# Variants of a helical minibinder against YjdI

The starting design was a 94-residue minibinder that lay with its fourth helix across a loop-rich surface of YjdI, an uncharacterized protein from Escherichia coli O157:H7. All structures and outcomes here were computed, and none was tested experimentally.

Target sequence: MDQALLDGGYRCYTGEKIDVYFNTAICQHSGNCVRGNGKLFNLKRKPWIMPDEVDVATVVKVIDTCPSGALKYRHK

Starting design: NPNEANLSPAGRRRLRRLRRQLRREKRIIFRLIRRLRRLARSRPLSRRTRRETIRFANDFDELVGSFTEDVDEDSIEKVYGIHAALRATLREIQ

The two are predicted to dock like this:
Amino acid sequence: MDQALLDGGYRCYTGEKIDVYFNTAICQHSGNCVRGNGKLFNLKRKPWIMPDEVDVATVVKVIDTCPSGALKYRHK
Amino acid sequence: NPNEANLSPAGRRRLRRLRRQLRREKRIIFRLIRRLRRLARSRPLSRRTRRETIRFANDFDELVGSFTEDVDEDSIEKVYGIHAALRATLREIQ
Repeated sequence: MDQALLDGGYRCYTGEKIDVYFNTAICQHSGNCVRGNGKLFNLKRKPWIMPDEVDVATVVKVIDTCPSGALKYRHK
Repeated sequence: NPNEANLSPAGRRRLRRLRRQLRREKRIIFRLIRRLRRLARSRPLSRRTRRETIRFANDFDELVGSFTEDVDEDSIEKVYGIHAALRATLREIQ
């Protein structure tokens, strides 16, 4: 886990190969990431972000479309 | 609400903050849902796209309506996700 992100207000969604971090305070509601992949992001699921449902390249690709930095990832 | 009665002062402040966030986001989301329904009726969409857009709006209406005042951070993140999804859909249709 990346402590600097946690200290910055991000919550971590842990995966086997990659972690995803989300911060509501930074969110600009672009929607690119939420709509980019329904297996990675599913609002009817708990946890709603599951990094292991897609390959690492897909996680990176989808999150890189988020313009505000509300989503981050860290490789393991 | 028994969960409220047993909270520390800090716990009550946190719950009030989350509830304020939830109420603010719900107001915005319901406004966006109404806008999405209006656009689905007025834009030259295919029959399939129109049906899918209305189903999407109805699904989020139900989902957002299910969030009670017994809220936590997971609830708030999902509400932000719903908000973002609605804005993305609106951008696509406009």

On binder helix 4, Glu77 formed a salt bridge with target Arg11 and hydrogen bonds with Tyr13 and Trp48. Further along, Tyr80 rested on target Thr24 and Cys27, and Glu92 paired with target Arg35. From helix 3, Asp59, Phe60 and Leu63 met the target loop carrying Leu43 and Lys44. Each candidate was made from, and compared with, the incumbent, the best design so far.

## H83S and A84Q

With H83S and A84Q in helix 4, predicted binding was weaker. Binder His83 had made no stable contact, while Ala84 grazed target His29, Ser30 and Gly31. Glutamine may have crowded that loop, but the candidate could not be placed reliably and neither edit was tested alone.

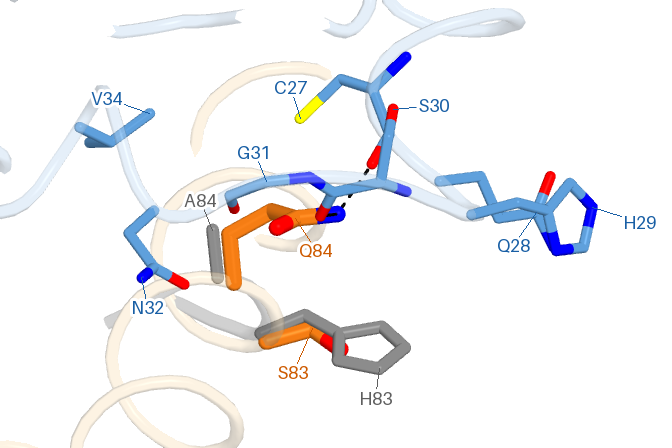
A84Q and H83S near target His29, Ser30 and Gly31, with old side chains gray, new ones orange and target residues blue. These views use one predicted model apiece and draw its polar contacts as dashes; the description keeps to bonds found in a majority of the models.

## Y80H and H83I

Combining Y80H with H83I left predicted binding essentially unchanged. Binder His80 kept the tyrosine's contacts with target Thr24 and Cys27 and added a hydrogen bond to target His29, against which the new Ile83 also settled. These additions brought no net benefit, and the starting design remained the incumbent.

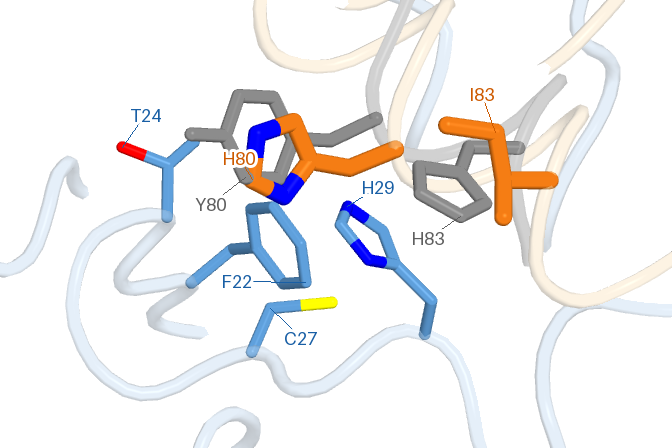
Y80H and H83I with target Phe22, Thr24, Cys27 and His29.

## Y80F and A84S

Y80F and A84S produced a large predicted gain, and both were carried forward. Binder Phe80, lacking the tyrosine hydroxyl, still covered target Thr24 and Cys27 and now reached His29. Binder Ser84 lay against that histidine and hydrogen-bonded to it, where alanine had only brushed the loop. A nonpolar ring and a small hydroxyl one helical turn apart plausibly complemented this surface, although their contributions were not separated.

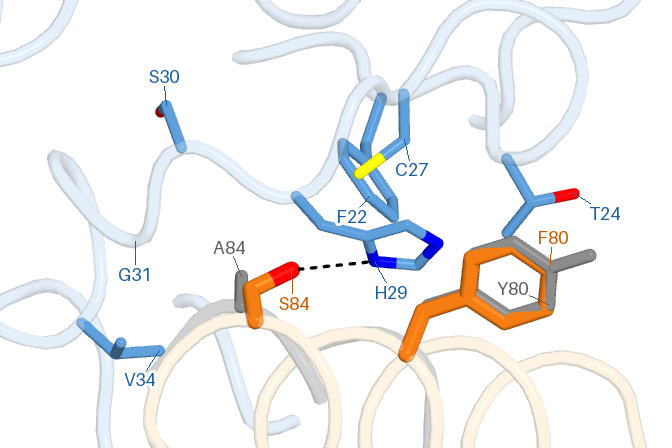
Y80F and A84S with target Thr24, Cys27, His29 and neighboring residues.

## E73A and A88E

The modelled interface deteriorated sharply with E73A and A88E. In the incumbent, these helix 4 residues had touched target Arg11 and Arg35, respectively. Glutamate near an arginine might seem favorable, but no dependable pose emerged to show whether its bulk or the shortening of binder Glu73 was responsible.

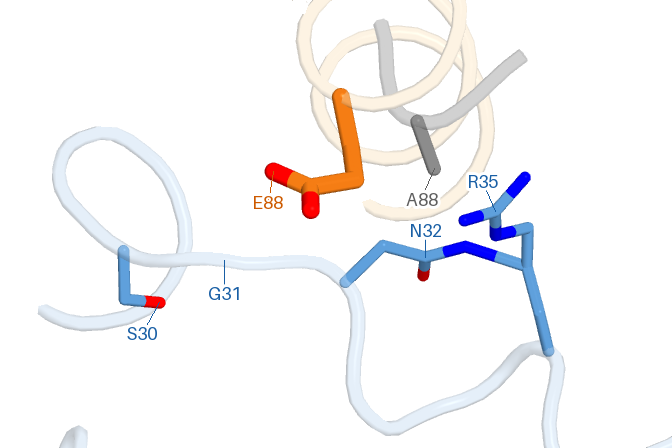
A88E beside target Ser30, Gly31, Asn32 and Arg35.

## F80H and Q94A

The candidate carrying F80H and Q94A was less likely to bind, by the model. Binder His80 stayed on target Thr24 and hydrogen-bonded to His29, but gave up the phenyl ring's packing against Cys27 and His29. Binder His83 gained a hydrogen bond to target His29, while Ser84 lost its own. The binder's terminal residue 94 made no lasting contact in either form.

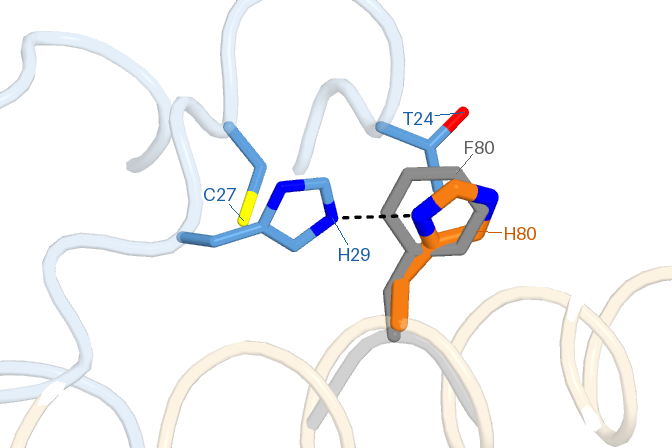
F80H with target Thr24, Cys27 and His29.

## F80H

On its own, F80H also weakened predicted binding. Binder His80 and His83 again hydrogen-bonded to target His29, and packing at position 80 shrank to target Thr24. Elsewhere, helix 3 lost packing against target Leu43 and Lys44, and binder Glu77 lost its salt bridge. The added hydrogen bonds apparently could not replace the broader nonpolar contact of phenylalanine.

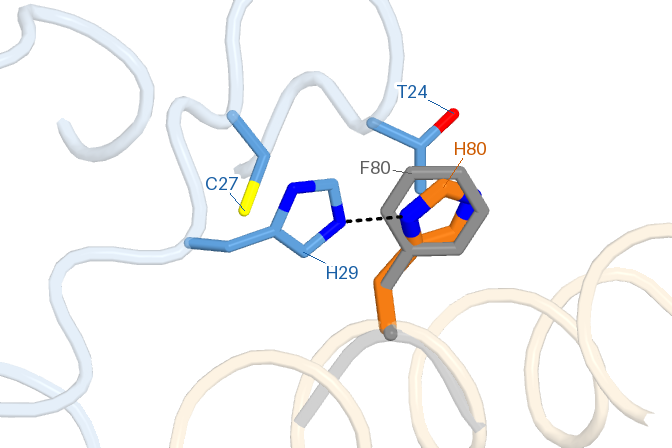
The single edit F80H beside target Thr24, Cys27 and His29.

## E77I and E92Q

Together, E77I and E92Q were predicted to be severely damaging. Binder Glu77 had made polar bonds to target Arg11, Tyr13 and Trp48, and binder Glu92 had paired with target Arg35. Isoleucine offers no polar group and glutamine no charge, so helix 4 probably lost anchorage near both ends, though the resulting pose was uncertain.

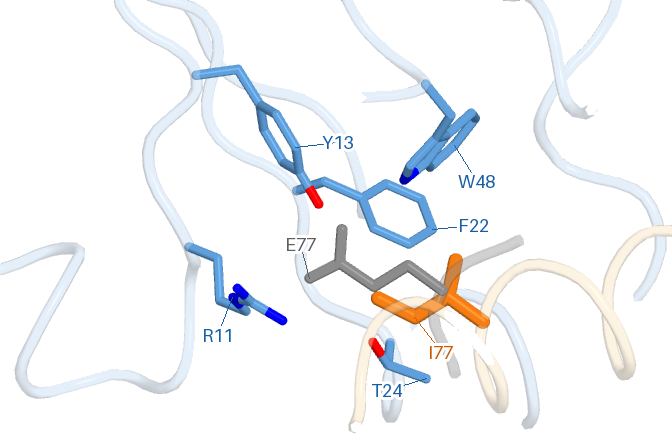
E77I among target Arg11, Tyr13, Phe22, Thr24 and Trp48.

## S75I and K78Q

The modelled interface improved greatly with S75I and K78Q, and this candidate became the incumbent. Early in helix 4, Ile75 leaned on target Lys46, where serine had made no stable contact. Binder Gln78 remained against target Trp48 and hydrogen-bonded to the backbone of Leu43, whereas lysine had bonded to that of Arg45. Binder Asp59 and Asp74 gained salt bridges to target Lys44 and Arg11, respectively. Removing a positive charge near this basic loop and covering a lysine's aliphatic stem may both have helped.

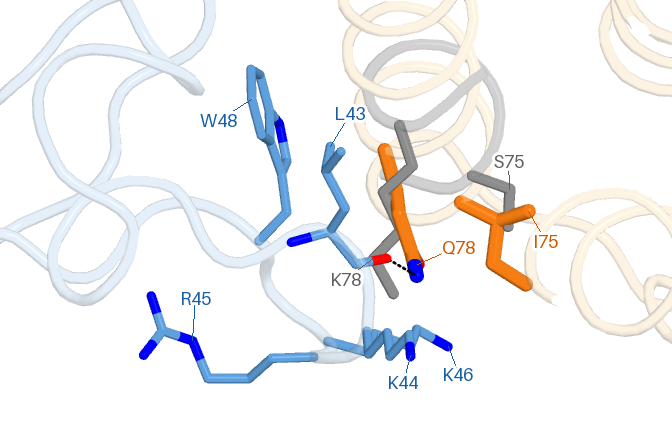
S75I and K78Q with target Leu43, Lys44, Arg45, Lys46 and Trp48.

## A88S

A88S brought a predicted loss. Alanine, late in helix 4, had rested against target Arg35, and serine hydrogen-bonded to it instead. However, Arg35 lost its salt bridge to binder Glu92 and now lay close to the like charge of binder Arg91. The new bond seemed to come at the price of poorer electrostatics.

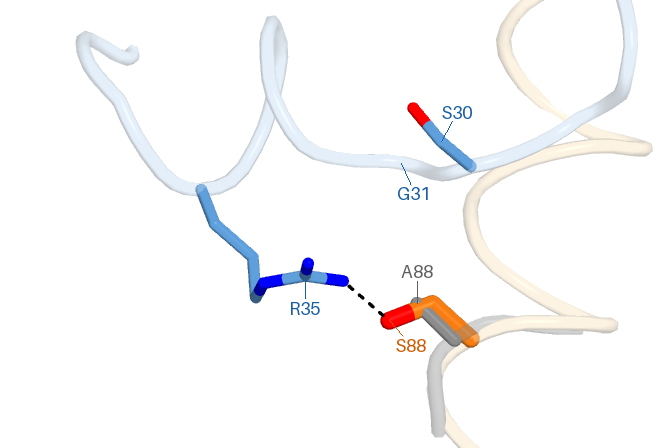
A88S beside target Ser30, Gly31 and Arg35.

## L63W and E77Q

Predicted binding was much weaker with L63W and E77Q. On helix 3, Leu63 had contacted target Lys44, while on helix 4 Glu77 had paired with target Arg11. Glutamine preserves the shape of glutamate without its charge, and tryptophan adds considerable bulk. Either could have mattered, and the candidate had no trustworthy placement.

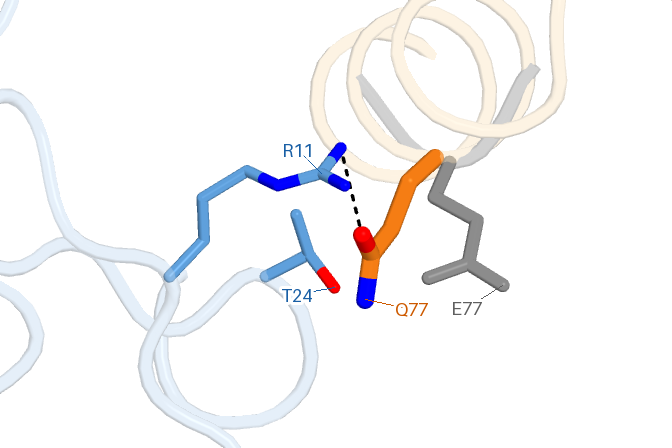
E77Q with target Arg11 and Thr24, the old binder superimposed on the new pose.

## D74Q

D74Q alone caused a large predicted loss. Binder Asp74 had formed a salt bridge with target Arg11 and touched Lys46, whereas glutamine lay against target Tyr13, Pro47 and Trp48. The salt bridges from binder Asp59 and Asp72 to target Lys44 and Lys46 also disappeared, suggesting that this aspartate supported a wider network of charge pairs.

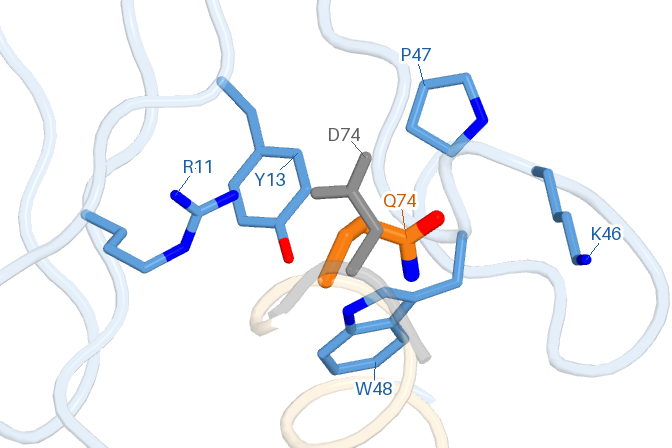
D74Q among target Arg11, Tyr13, Lys46, Pro47 and Trp48.

## D72E and E77A

With D72E and E77A, the design was far less likely to bind, by the model. Binder Ala77 retained only target Phe22, abandoning Arg11, Tyr13, Thr24 and Trp48. In the loop before helix 4, Glu72 failed to keep the aspartate's salt bridge to target Lys46 despite having the same charge. Lost ion pairs at either site could explain the decline.

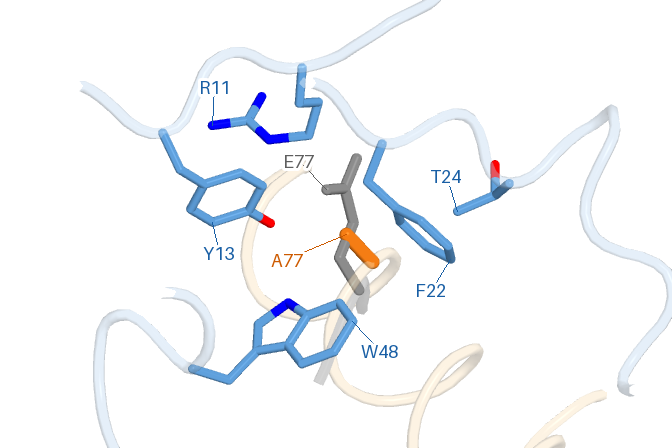
E77A with target Arg11, Tyr13, Phe22, Thr24 and Trp48.

## F80L and A85N

The pair F80L and A85N was predicted to be highly damaging. Binder Phe80 had spanned target Phe22, Thr24 and His29, while binder Ala85 lightly touched target Val34 and Leu43. Leucine lacks the flat ring, and asparagine may suit those nonpolar neighbors poorly, but without a reliable pose both explanations remained tentative.

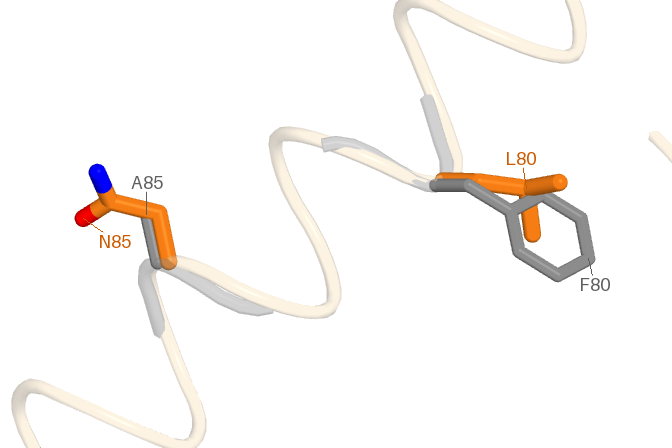
F80L and A85N, with the old binder overlaid on the new pose.

## F80N and A85R

F80N with A85R made predicted binding far weaker. A small amide replaced the ring lying on target Phe22, Thr24 and His29, and a long cation replaced the methyl group near target Val34 and Leu43. Lost packing or crowding was plausible, although no well-defined complex was obtained.

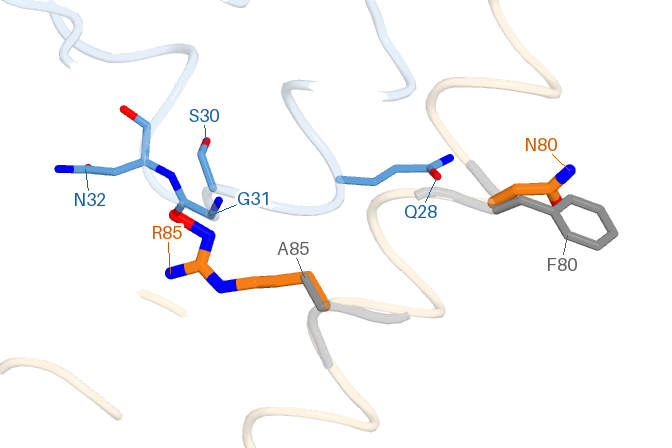
F80N and A85R with target Gln28, Ser30, Gly31 and Asn32, the old binder aligned to the new pose.

## F60L

F60L was predicted to be advantageous and was kept. On helix 3, phenylalanine had pressed against target Leu43, which the smaller leucine only skimmed. Binder Phe80 regained target Cys27, while binder Ala88 parted from target Arg35. The binder may have settled differently, but these contacts did not clearly explain the gain.

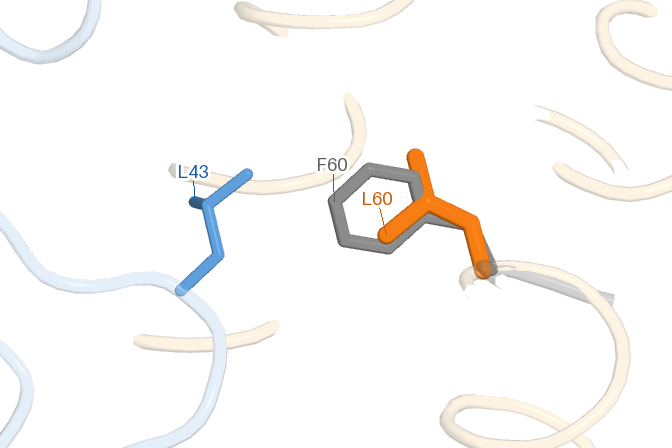
F60L beside target Leu43.

## The resulting design and the target's preferences

The best design combined F60L, S75I, K78Q, Y80F and A84S. Its interface was confidently modelled, and its predicted binding was far stronger than that of the start.

Final design: NPNEANLSPAGRRRLRRLRRQLRREKRIIFRLIRRLRRLARSRPLSRRTRRETIRFANDLDELVGSFTEDVDEDIIEQVFGIHSALRATLREIQ

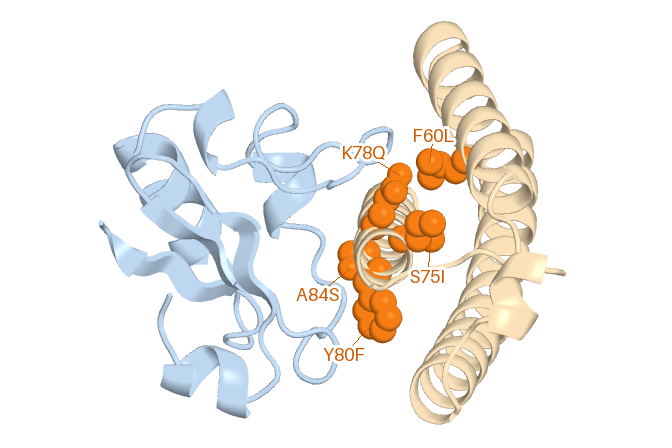
The final complex, with the target pale blue, the binder pale orange and side chains that differ from the start as orange spheres.

The predictions favored acidic binder residues facing the target's basic ones: Asp74 and Glu77 toward Arg11, Asp59 toward Lys44, and Asp72 toward Lys46. The evidence was most direct for Asp74, since Glu77 was only replaced alongside other edits, each time with a large predicted loss. Around target His29, they favored a nonpolar aromatic ring at binder position 80 with a small hydroxyl at 84. Along the target loop from Leu43 to Trp48, they favored the binder's hydrophobic Ile75 paired with neutral Gln78, and leucine over phenylalanine at 60.

The model argued against neutralizing binder positions 74 or 77, or trading the packing of Phe80 for hydrogen bonds. It also preferred alanine at 88 and, on evidence from paired edits only, at 85.